Researcher: This site on an ASCH domain-containing protein from Paenibacillus mixes acidic side chains with hydrophobic ones. How does a nanobody satisfy both?

The target is: MKIGDKVYLKAVGNMARGRKELLIKESEITKIGRKYFEVGGGSKPIKFFIENLKQENGGYAANWELYNSKQEIFDEEEFKQLLRDIRSKFNTYGVVNLTLEQLKRISEIINE

The starting nanobody is: EVQLVESGGGLVQAGGSLRLSCVASGILSPRQTYAWYRQPPGNERDWVATIKRGRTVDADSVKGRFTVSRDNAKNTLYLQMNSLEPEDTATYYCWDNNRKIWGQGTLVTVSS

Folding the sequences together gives this model.
């Protein structure tokens, strides 16, 4: 990790609330301290803990999550969407919305 | 419920190399932050390295010698330790920062 490294910020928590689309900001590392690093310049840089890579937000919940690429963000969103879709097949008013053949394939994959 | 199991510790001569493994009982998540800590005999647990997604950070004491990585297919975190010194003698712990779960630890002894 060095000053000038490109990073991608995804809005989370309050910053993301009410938004229909992902809010993604391209930025860079501008300062590296002993316990923290900063992203972005100007009057309001965003601070992150070096040890756990979470935003330091004055004791409040984080507004931003840090990523190395847009693709990492998209992969995470796809993972979450697939998980939601799969879970929905097992819990539709007590009816499992899968065929026996689909269940056999799922069982083989999970038990490899 | 979720468990972390470290392995790969042992006795090694100074200048040698060792790779530690941490196998999680659950799937390693791209969103989760994982870390390695170490506890020298009679001392406090010290941070060694952290991985979140593809970004890694490490403590100054191990910079250039230790590399943290993950293999999602094997559900495993690794710590590659090179150029080992007697001061690296410690019990090494894997840490799931999101769930606040420690592994049992694996002892590394570096002889002079």
């Amino acid at each position: 990790m060095k000053i000038g490294d490109k990073v991608y910020l995804k809005a989370v928590g309050n910053m993301a609330r009410g938004r229909k689309e992902l809010l993604i900001k391209e930025s860079e590392i501008t300062k590296i301290g002993r316990k923290y690093f900063e992203v972005g310049g100007g009057s309001k840089p965003i601070k992150f803990f070096i040890e756990n890579l979470k935003q330091e937000n004055g004791g409040y919940a984080a507004n931003w999550e840090l990523y190395n690429s847009k693709q990492e963000i998209f992969d995470e969103e796809e993972f979450k969407q697939l998980l939601r879709d799969i879970r929905s097949k097992f819990n539709t008013y007590g009816v499992v919305n899968l065929t026996l053949e689909q269940l056999k394939r799922i069982s083989e994959i999970i038990n490899e | 419920e979720v468990q972390l199991v470290e392995s790969g510790g042992g006795l090694v001569q100074a200048g040698g190399s060792l790779r530690l493994s941490c196998v999680a009982s659950g799937i390693l998540s791209p969103r989760q932050t994982y870390a390695w800590y170490r506890q020298p005999p009679g001392n406090e647990r010290d941070w060694v390295a952290t991985i979140k997604r593809g970004r890694t950070v490490d403590a100054d004491s191990v910079k250039g010698r230790f590399t943290v990585s993950r293999d999602n297919a094997k559900n495993t975190l690794y710590l590659q330790m090179n150029s080992l010194e007697p001061e690296d003698t410690a019990t090494y712990y894997c840490w799931d920062n999101n769930r606040k779960i420690w592994g049992q630890g694996t002892l590394v002894t570096v002889s002079s």

Modeller: All structures and binding effects here are computed, not measured. Numbering is sequential along each chain, not an antibody scheme. Initially, binder framework residues Tyr37 and Trp47 meet target Glu51, while CDR2 lies against target Leu53, Tyr67 and Asn68.

Researcher: Take P30F in CDR1 with G54S in CDR2. Pro30 has no steady contact, and Gly54's backbone hydrogen-bonds to target Asn68. Which way does binding move?

Modeller: Upward, in the prediction, making this the best design so far. Phe30 rests on target Phe79, and Ser54 hydrogen-bonds to target Asn68 and Glu72. Either the aromatic pairing or the hydroxyl could help.

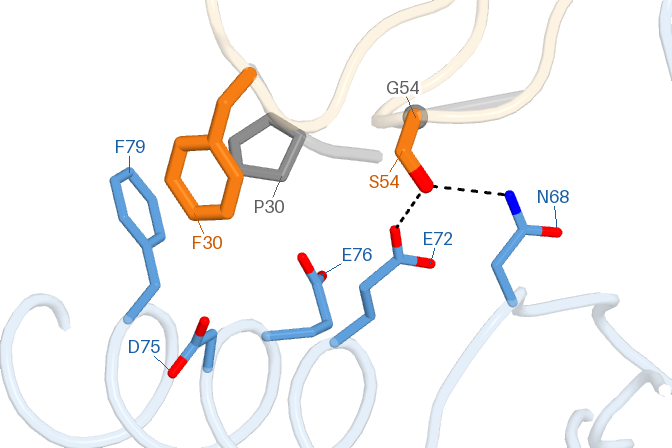
G54S and P30F near target Asn68, Glu72 and Phe79, with old side chains gray, new ones orange and target residues blue. Dashes in these pictures mark polar contacts in a single prediction; the text follows the consensus of the predictions, so the two can differ.

Researcher: Briefly, S29L with R55L? Ser29 has no steady partner; Arg55 lies against target Leu53 and hydrogen-bonds to Asn68.

Modeller: No predicted effect, so neither is kept. Leu55 meets target Leu53 and Leu66, but Leu29 finds nothing and Phe30 leaves target Phe79. Gains and losses may cancel.

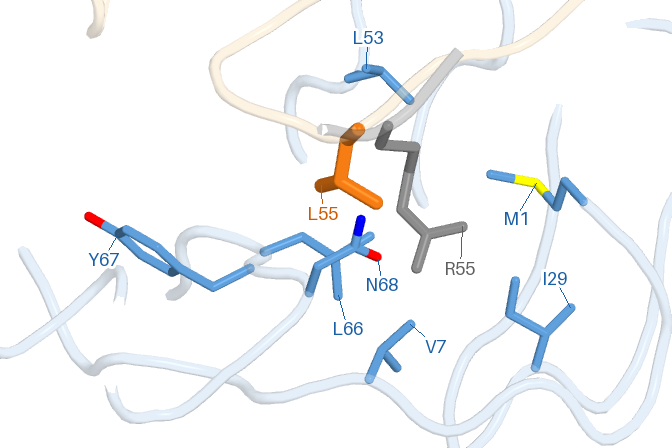
R55L near target Leu53, Leu66 and Asn68.

Researcher: Estimate R31G, R55L and N97A together. Arg31 touches target Phe79 and forms a salt bridge with Glu76; Asn97, in CDR3, grazes target Asn52 and Lys54.

Modeller: They likely maintain binding, and are not kept. Leu55 again finds the target leucines, Ala97 has no steady contact, and Gly31 only brushes target Glu76. That salt bridge may be dispensable.

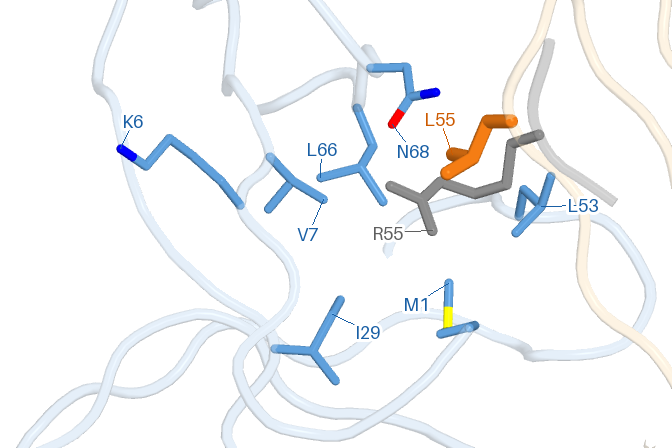
R55L beside target Leu53 and Leu66.

Researcher: Lys52 rests on target Leu53. Does K52Y with N97Q undermine the best design so far?

Modeller: Yes, predicted binding falls sharply. No reliable pose emerges, so contacts cannot explain it, though a rigid ring may fit poorly where flexible lysine sits.

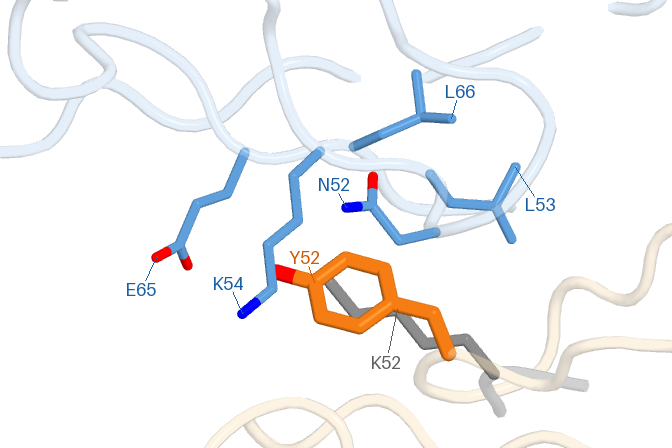
K52Y near target Leu53, Glu65 and Leu66.

Researcher: What happens with V57I and R99N? Val57 nestles against target Met1, Ile50 and Leu53; Arg99 has no steady contact.

Modeller: Predicted binding gets much weaker, and the placement is uncertain. One extra carbon might crowd that hydrophobic patch, but R99N could also be responsible.

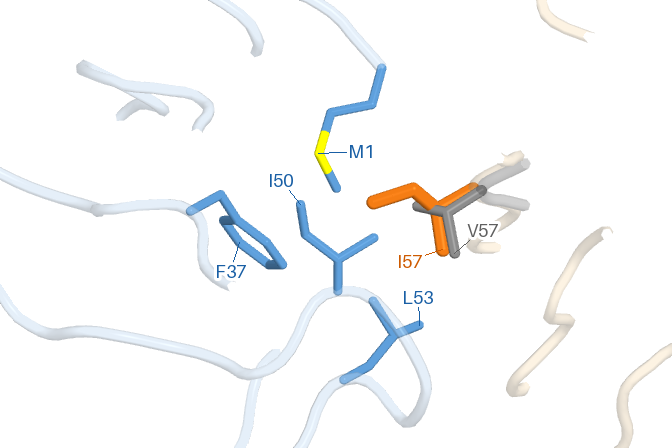
V57I among target Met1, Phe37, Ile50 and Leu53.

Researcher: Which direction for F30N, R53S and S54G? Arg53 touches target Tyr67 and Glu72 and pairs with Glu76; Phe30 meets target Phe79, and Ser54 bonds to target Asn68 and Glu72.

Modeller: Downward, by the prediction. Ser53 hydrogen-bonds to target Glu72, but Asn30 loses contact and Gly54 only skims target Asn68. Undoing the earlier pair of changes plausibly contributes.

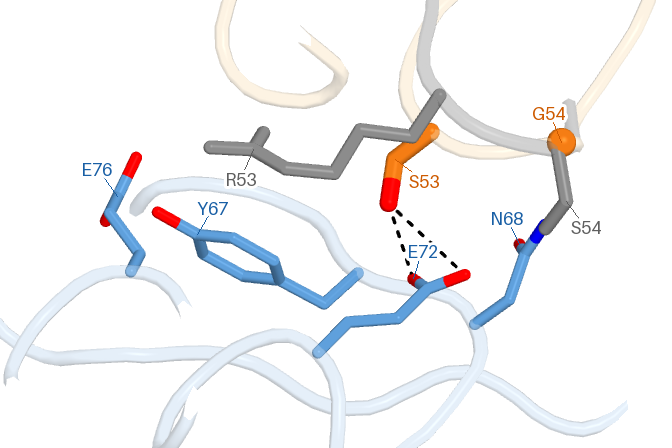
R53S and S54G near target Tyr67, Asn68, Glu72 and Glu76.

Researcher: R31K and V57M, in brief? These replace the arginine at target Glu76 and the valine at target Met1, Ile50 and Leu53.

Modeller: They severely impair predicted binding, leaving no trustworthy pose. Lysine preserves the charge, so I suspect the longer side chain at binder position 57.

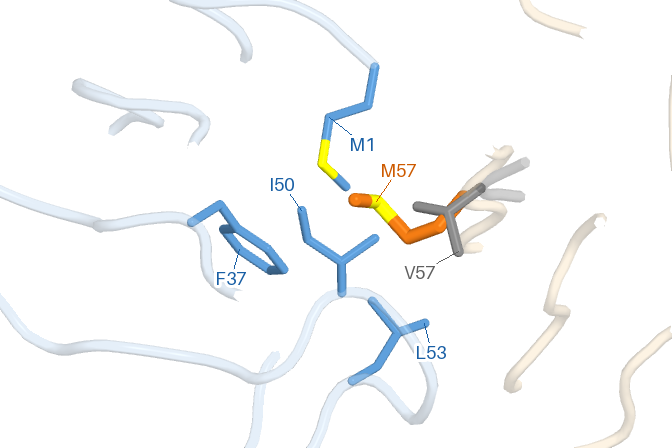
V57M among target Met1, Phe37, Ile50 and Leu53.

Researcher: Your estimate for R31N with T56W? Arg31 contacts target Glu76 and Phe79, while Thr56 has no steady partner.

Modeller: They likely impair binding greatly. Without a dependable pose the cause is unclear, though tryptophan's bulk might disturb CDR2.

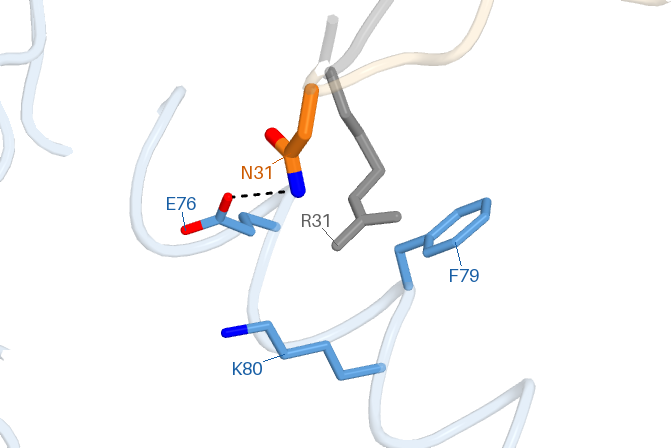
R31N near target Glu76, Phe79 and Lys80.

Researcher: Do R53N and S54L undermine the interface? The old residues together engage target Tyr67, Asn68, Glu72 and Glu76.

Modeller: Yes, the predicted loss is large, with no settled pose. Leucine cannot replace serine's side-chain hydrogen bonding, which may matter in such polar surroundings.

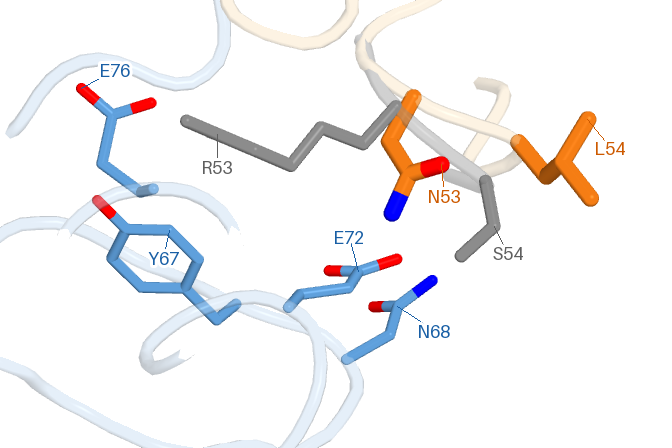
R53N and S54L laid onto the earlier design's pose, near target Asn68, Glu72 and Glu76.

Researcher: What if we go with R55S and N97K? Arg55 contacts target Leu53 and Asn68, and Asn97 brushes target Asn52 and Lys54.

Modeller: Predicted binding weakens. The nanobody sits differently, and neither new residue holds a contact. Serine may be too small to cover the target's leucine.

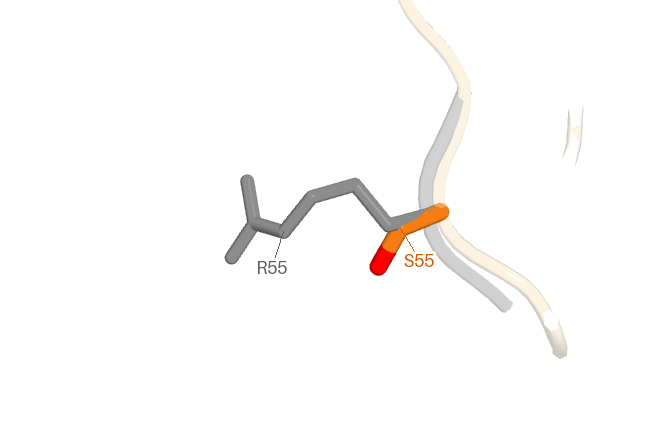
R55S, with the old binder laid onto the new pose and no target residue close enough to draw.

Researcher: Which way for Q32N, R53G and R55L? Gln32 has no steady contact, Arg53 pairs with target Glu76, and Arg55 meets target Leu53 and Asn68.

Modeller: Predicted binding improves, giving a new best design so far. Leu55 covers target Leu53, Leu66 and Asn68, and Lys52 now hydrogen-bonds to target Leu66's backbone. Gly53 grazes target Glu72; Asn32 remains unengaged. Glycine may let CDR2 settle better, though no change is isolated.

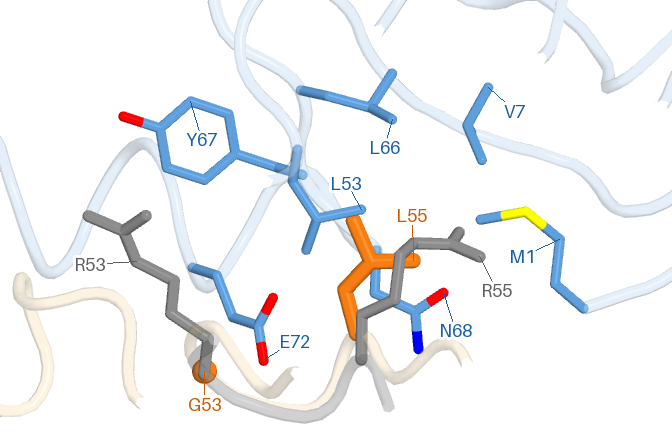
R55L and R53G near target Leu53, Leu66, Asn68 and Glu72.

Researcher: Briefly, R31Y with L55F? Arg31 now rests on target Glu76 and Phe79, and Leu55 on target Leu53, Leu66 and Asn68.

Modeller: Little predicted effect, so neither stays. Phe55 additionally reaches target Met1 and Val7. Tyr31 lies along target Asp75, Glu76 and Phe79 and bonds to Asp75's backbone, but Phe30 loses those same partners. One ring seems to substitute for the other.

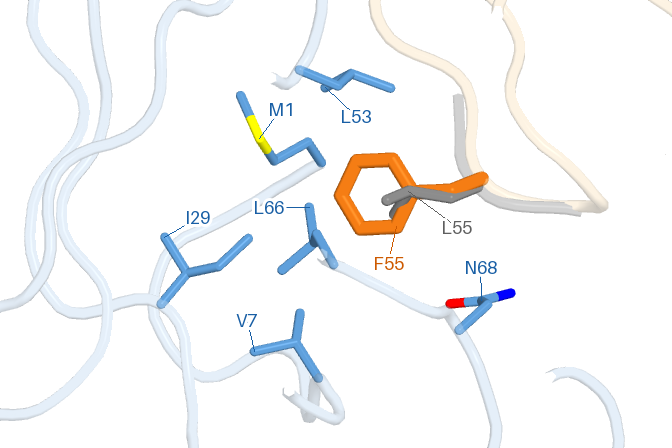
L55F near target Met1, Val7, Leu53, Leu66 and Asn68.

Researcher: How do you estimate G53D with T56Y? Gly53 just reaches target Glu72, and Thr56 just reaches target Met1.

Modeller: They likely impair binding severely, and no credible pose remains. Aspartate could repel target Glu72, or another large ring at binder position 56 could distort the loop.

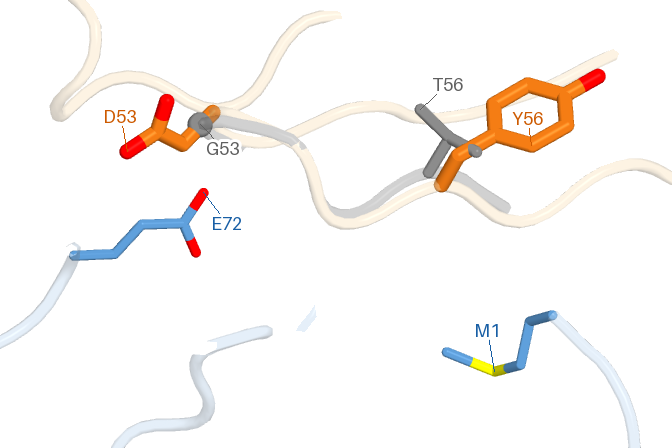
G53D and T56Y near target Met1 and Glu72.

Researcher: Do R31G and T33A undermine what we have? Arg31 touches target Glu76 and Phe79; Thr33 grazes target Asn52.

Modeller: No, they build on it in the prediction, and this becomes the best design so far. Both new residues make only faint contact. Binder Ile27 takes over target Phe79, while Phe30 gains target Glu72 and a backbone hydrogen bond to Glu76. Smaller side chains may let CDR1 rearrange.

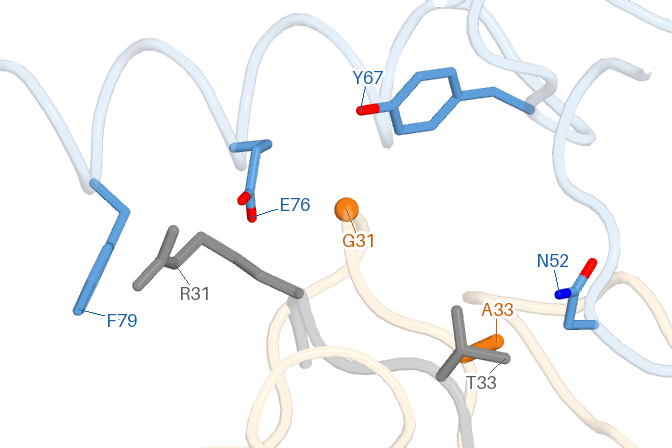
R31G and T33A near target Asn52, Tyr67, Glu76 and Phe79.

Researcher: What happens with K52F, V57M and N97Y? Lys52 bonds to target Leu66's backbone, Val57 meets target Met1, Ile50 and Leu53, and Asn97 skims target Asn52 and Lys54.

Modeller: Predicted binding gets far weaker. Yet Phe52 touches target Leu53, Glu65 and Tyr67, Met57 adds target Phe37, and Tyr97 bonds to target Glu51's backbone. Lysine's lost hydrogen bond or crowding may outweigh these additions.

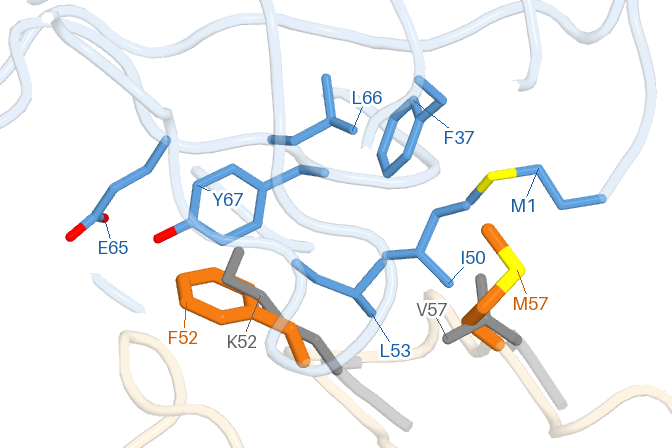
V57M and K52F near target Phe37, Leu53, Glu65 and Leu66.

Researcher: And the direction for K52Y with V57L, replacing the same partners of target Leu66 and the Met1 patch?

Modeller: Steeply downward in the prediction, with no convincing pose. This fits the earlier losses with a ring at binder position 52 or a larger residue at 57, without separating them.

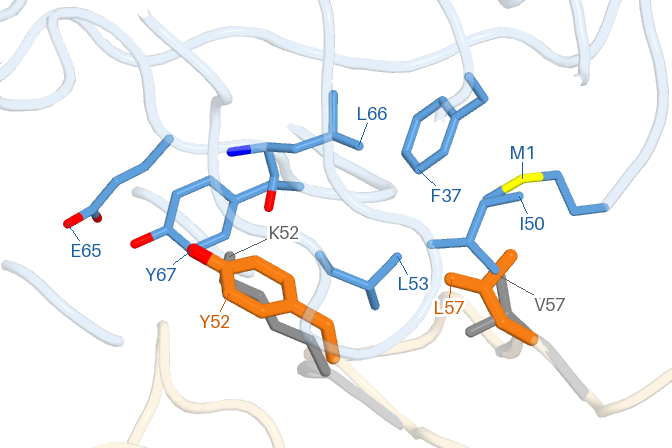
V57L and K52Y laid onto the earlier design's pose, near target Met1, Ile50, Leu53 and Leu66.

Researcher: In short, I27W, G31N and K52R? Ile27 touches target Phe79, Gly31 brushes target Tyr67 and Glu76, and Lys52 bonds to target Leu66.

Modeller: They impair predicted binding. Trp27 retains target Phe79 and hydrogen-bonds to Glu76, while Asn31 makes only glancing contacts. Arg52 keeps the backbone bond and adds a salt bridge to target Glu65. Binder Tyr37 stops packing against target Glu51, but the contacts do not clearly explain the decline.

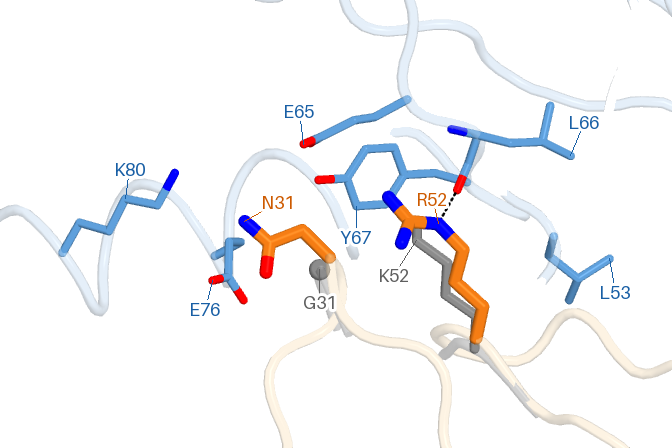
K52R and G31N near target Glu65, Leu66, Tyr67 and Glu76.

Researcher: Estimate I27V with S54Q. Ile27 rests on target Phe79, and Ser54 hydrogen-bonds to target Asn68 and Glu72.

Modeller: They likely maintain binding, and are not kept. Val27 still reaches target Phe79. Gln54 lies against target Asn68 and keeps the backbone bond to Glu72, which may suffice.

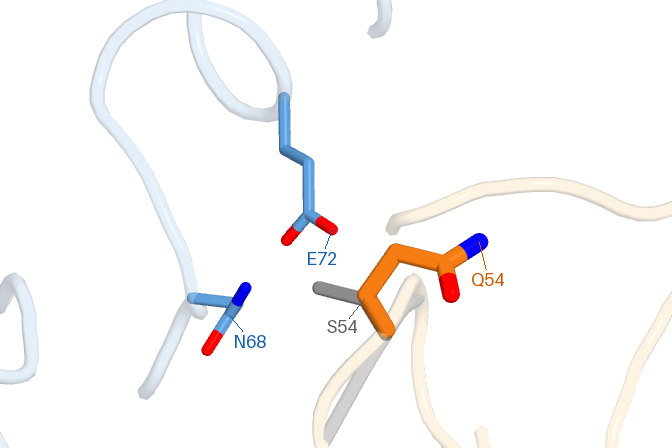
S54Q beside target Asn68 and Glu72.

Researcher: Which design is best overall?

Modeller: The one carrying P30F, R31G, Q32N, T33A, R53G, S54S's serine from G54S, and R55L. It is predicted to bind far better than the start, with a confidently modelled interface.

Its sequence is: EVQLVESGGGLVQAGGSLRLSCVASGILSFGNAYAWYRQPPGNERDWVATIKGSLTVDADSVKGRFTVSRDNAKNTLYLQMNSLEPEDTATYYCWDNNRKIWGQGTLVTVSS

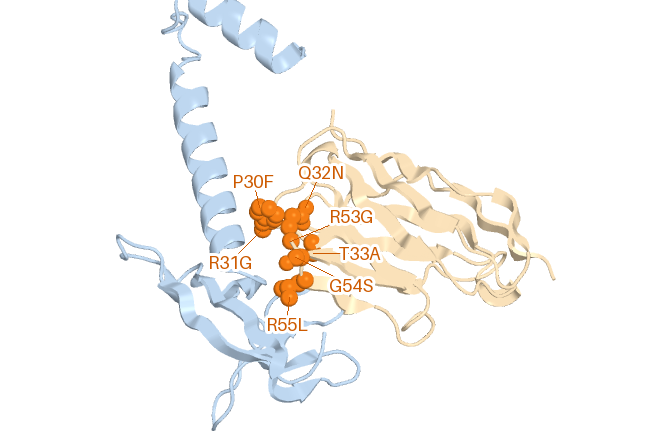
The final complex, target pale blue and binder pale orange, with side chains that differ from the start as orange spheres.

Researcher: So what does this target want?

Modeller: The predictions favor keeping binder Tyr37, Trp47 and Thr50 around target Glu51, and Asn98 bonded to target Lys54, though none was varied. In CDR2, they favor Lys52 reaching target Leu66's backbone, glycine at 53, serine or glutamine at 54, leucine or phenylalanine at 55 over the target leucines, and compact Val57 against target Met1, Ile50 and Leu53. In CDR1, they favor an aliphatic residue at 27 on target Phe79, Phe30 along the acidic helix, and small residues at 31 and 33. Arginine salt bridges to that helix appear unnecessary.

They disfavor rings at binder positions 52 and 56, anything larger than valine at 57, aspartate at 53 and leucine at 54. Each came with other changes, so those warnings remain inferences.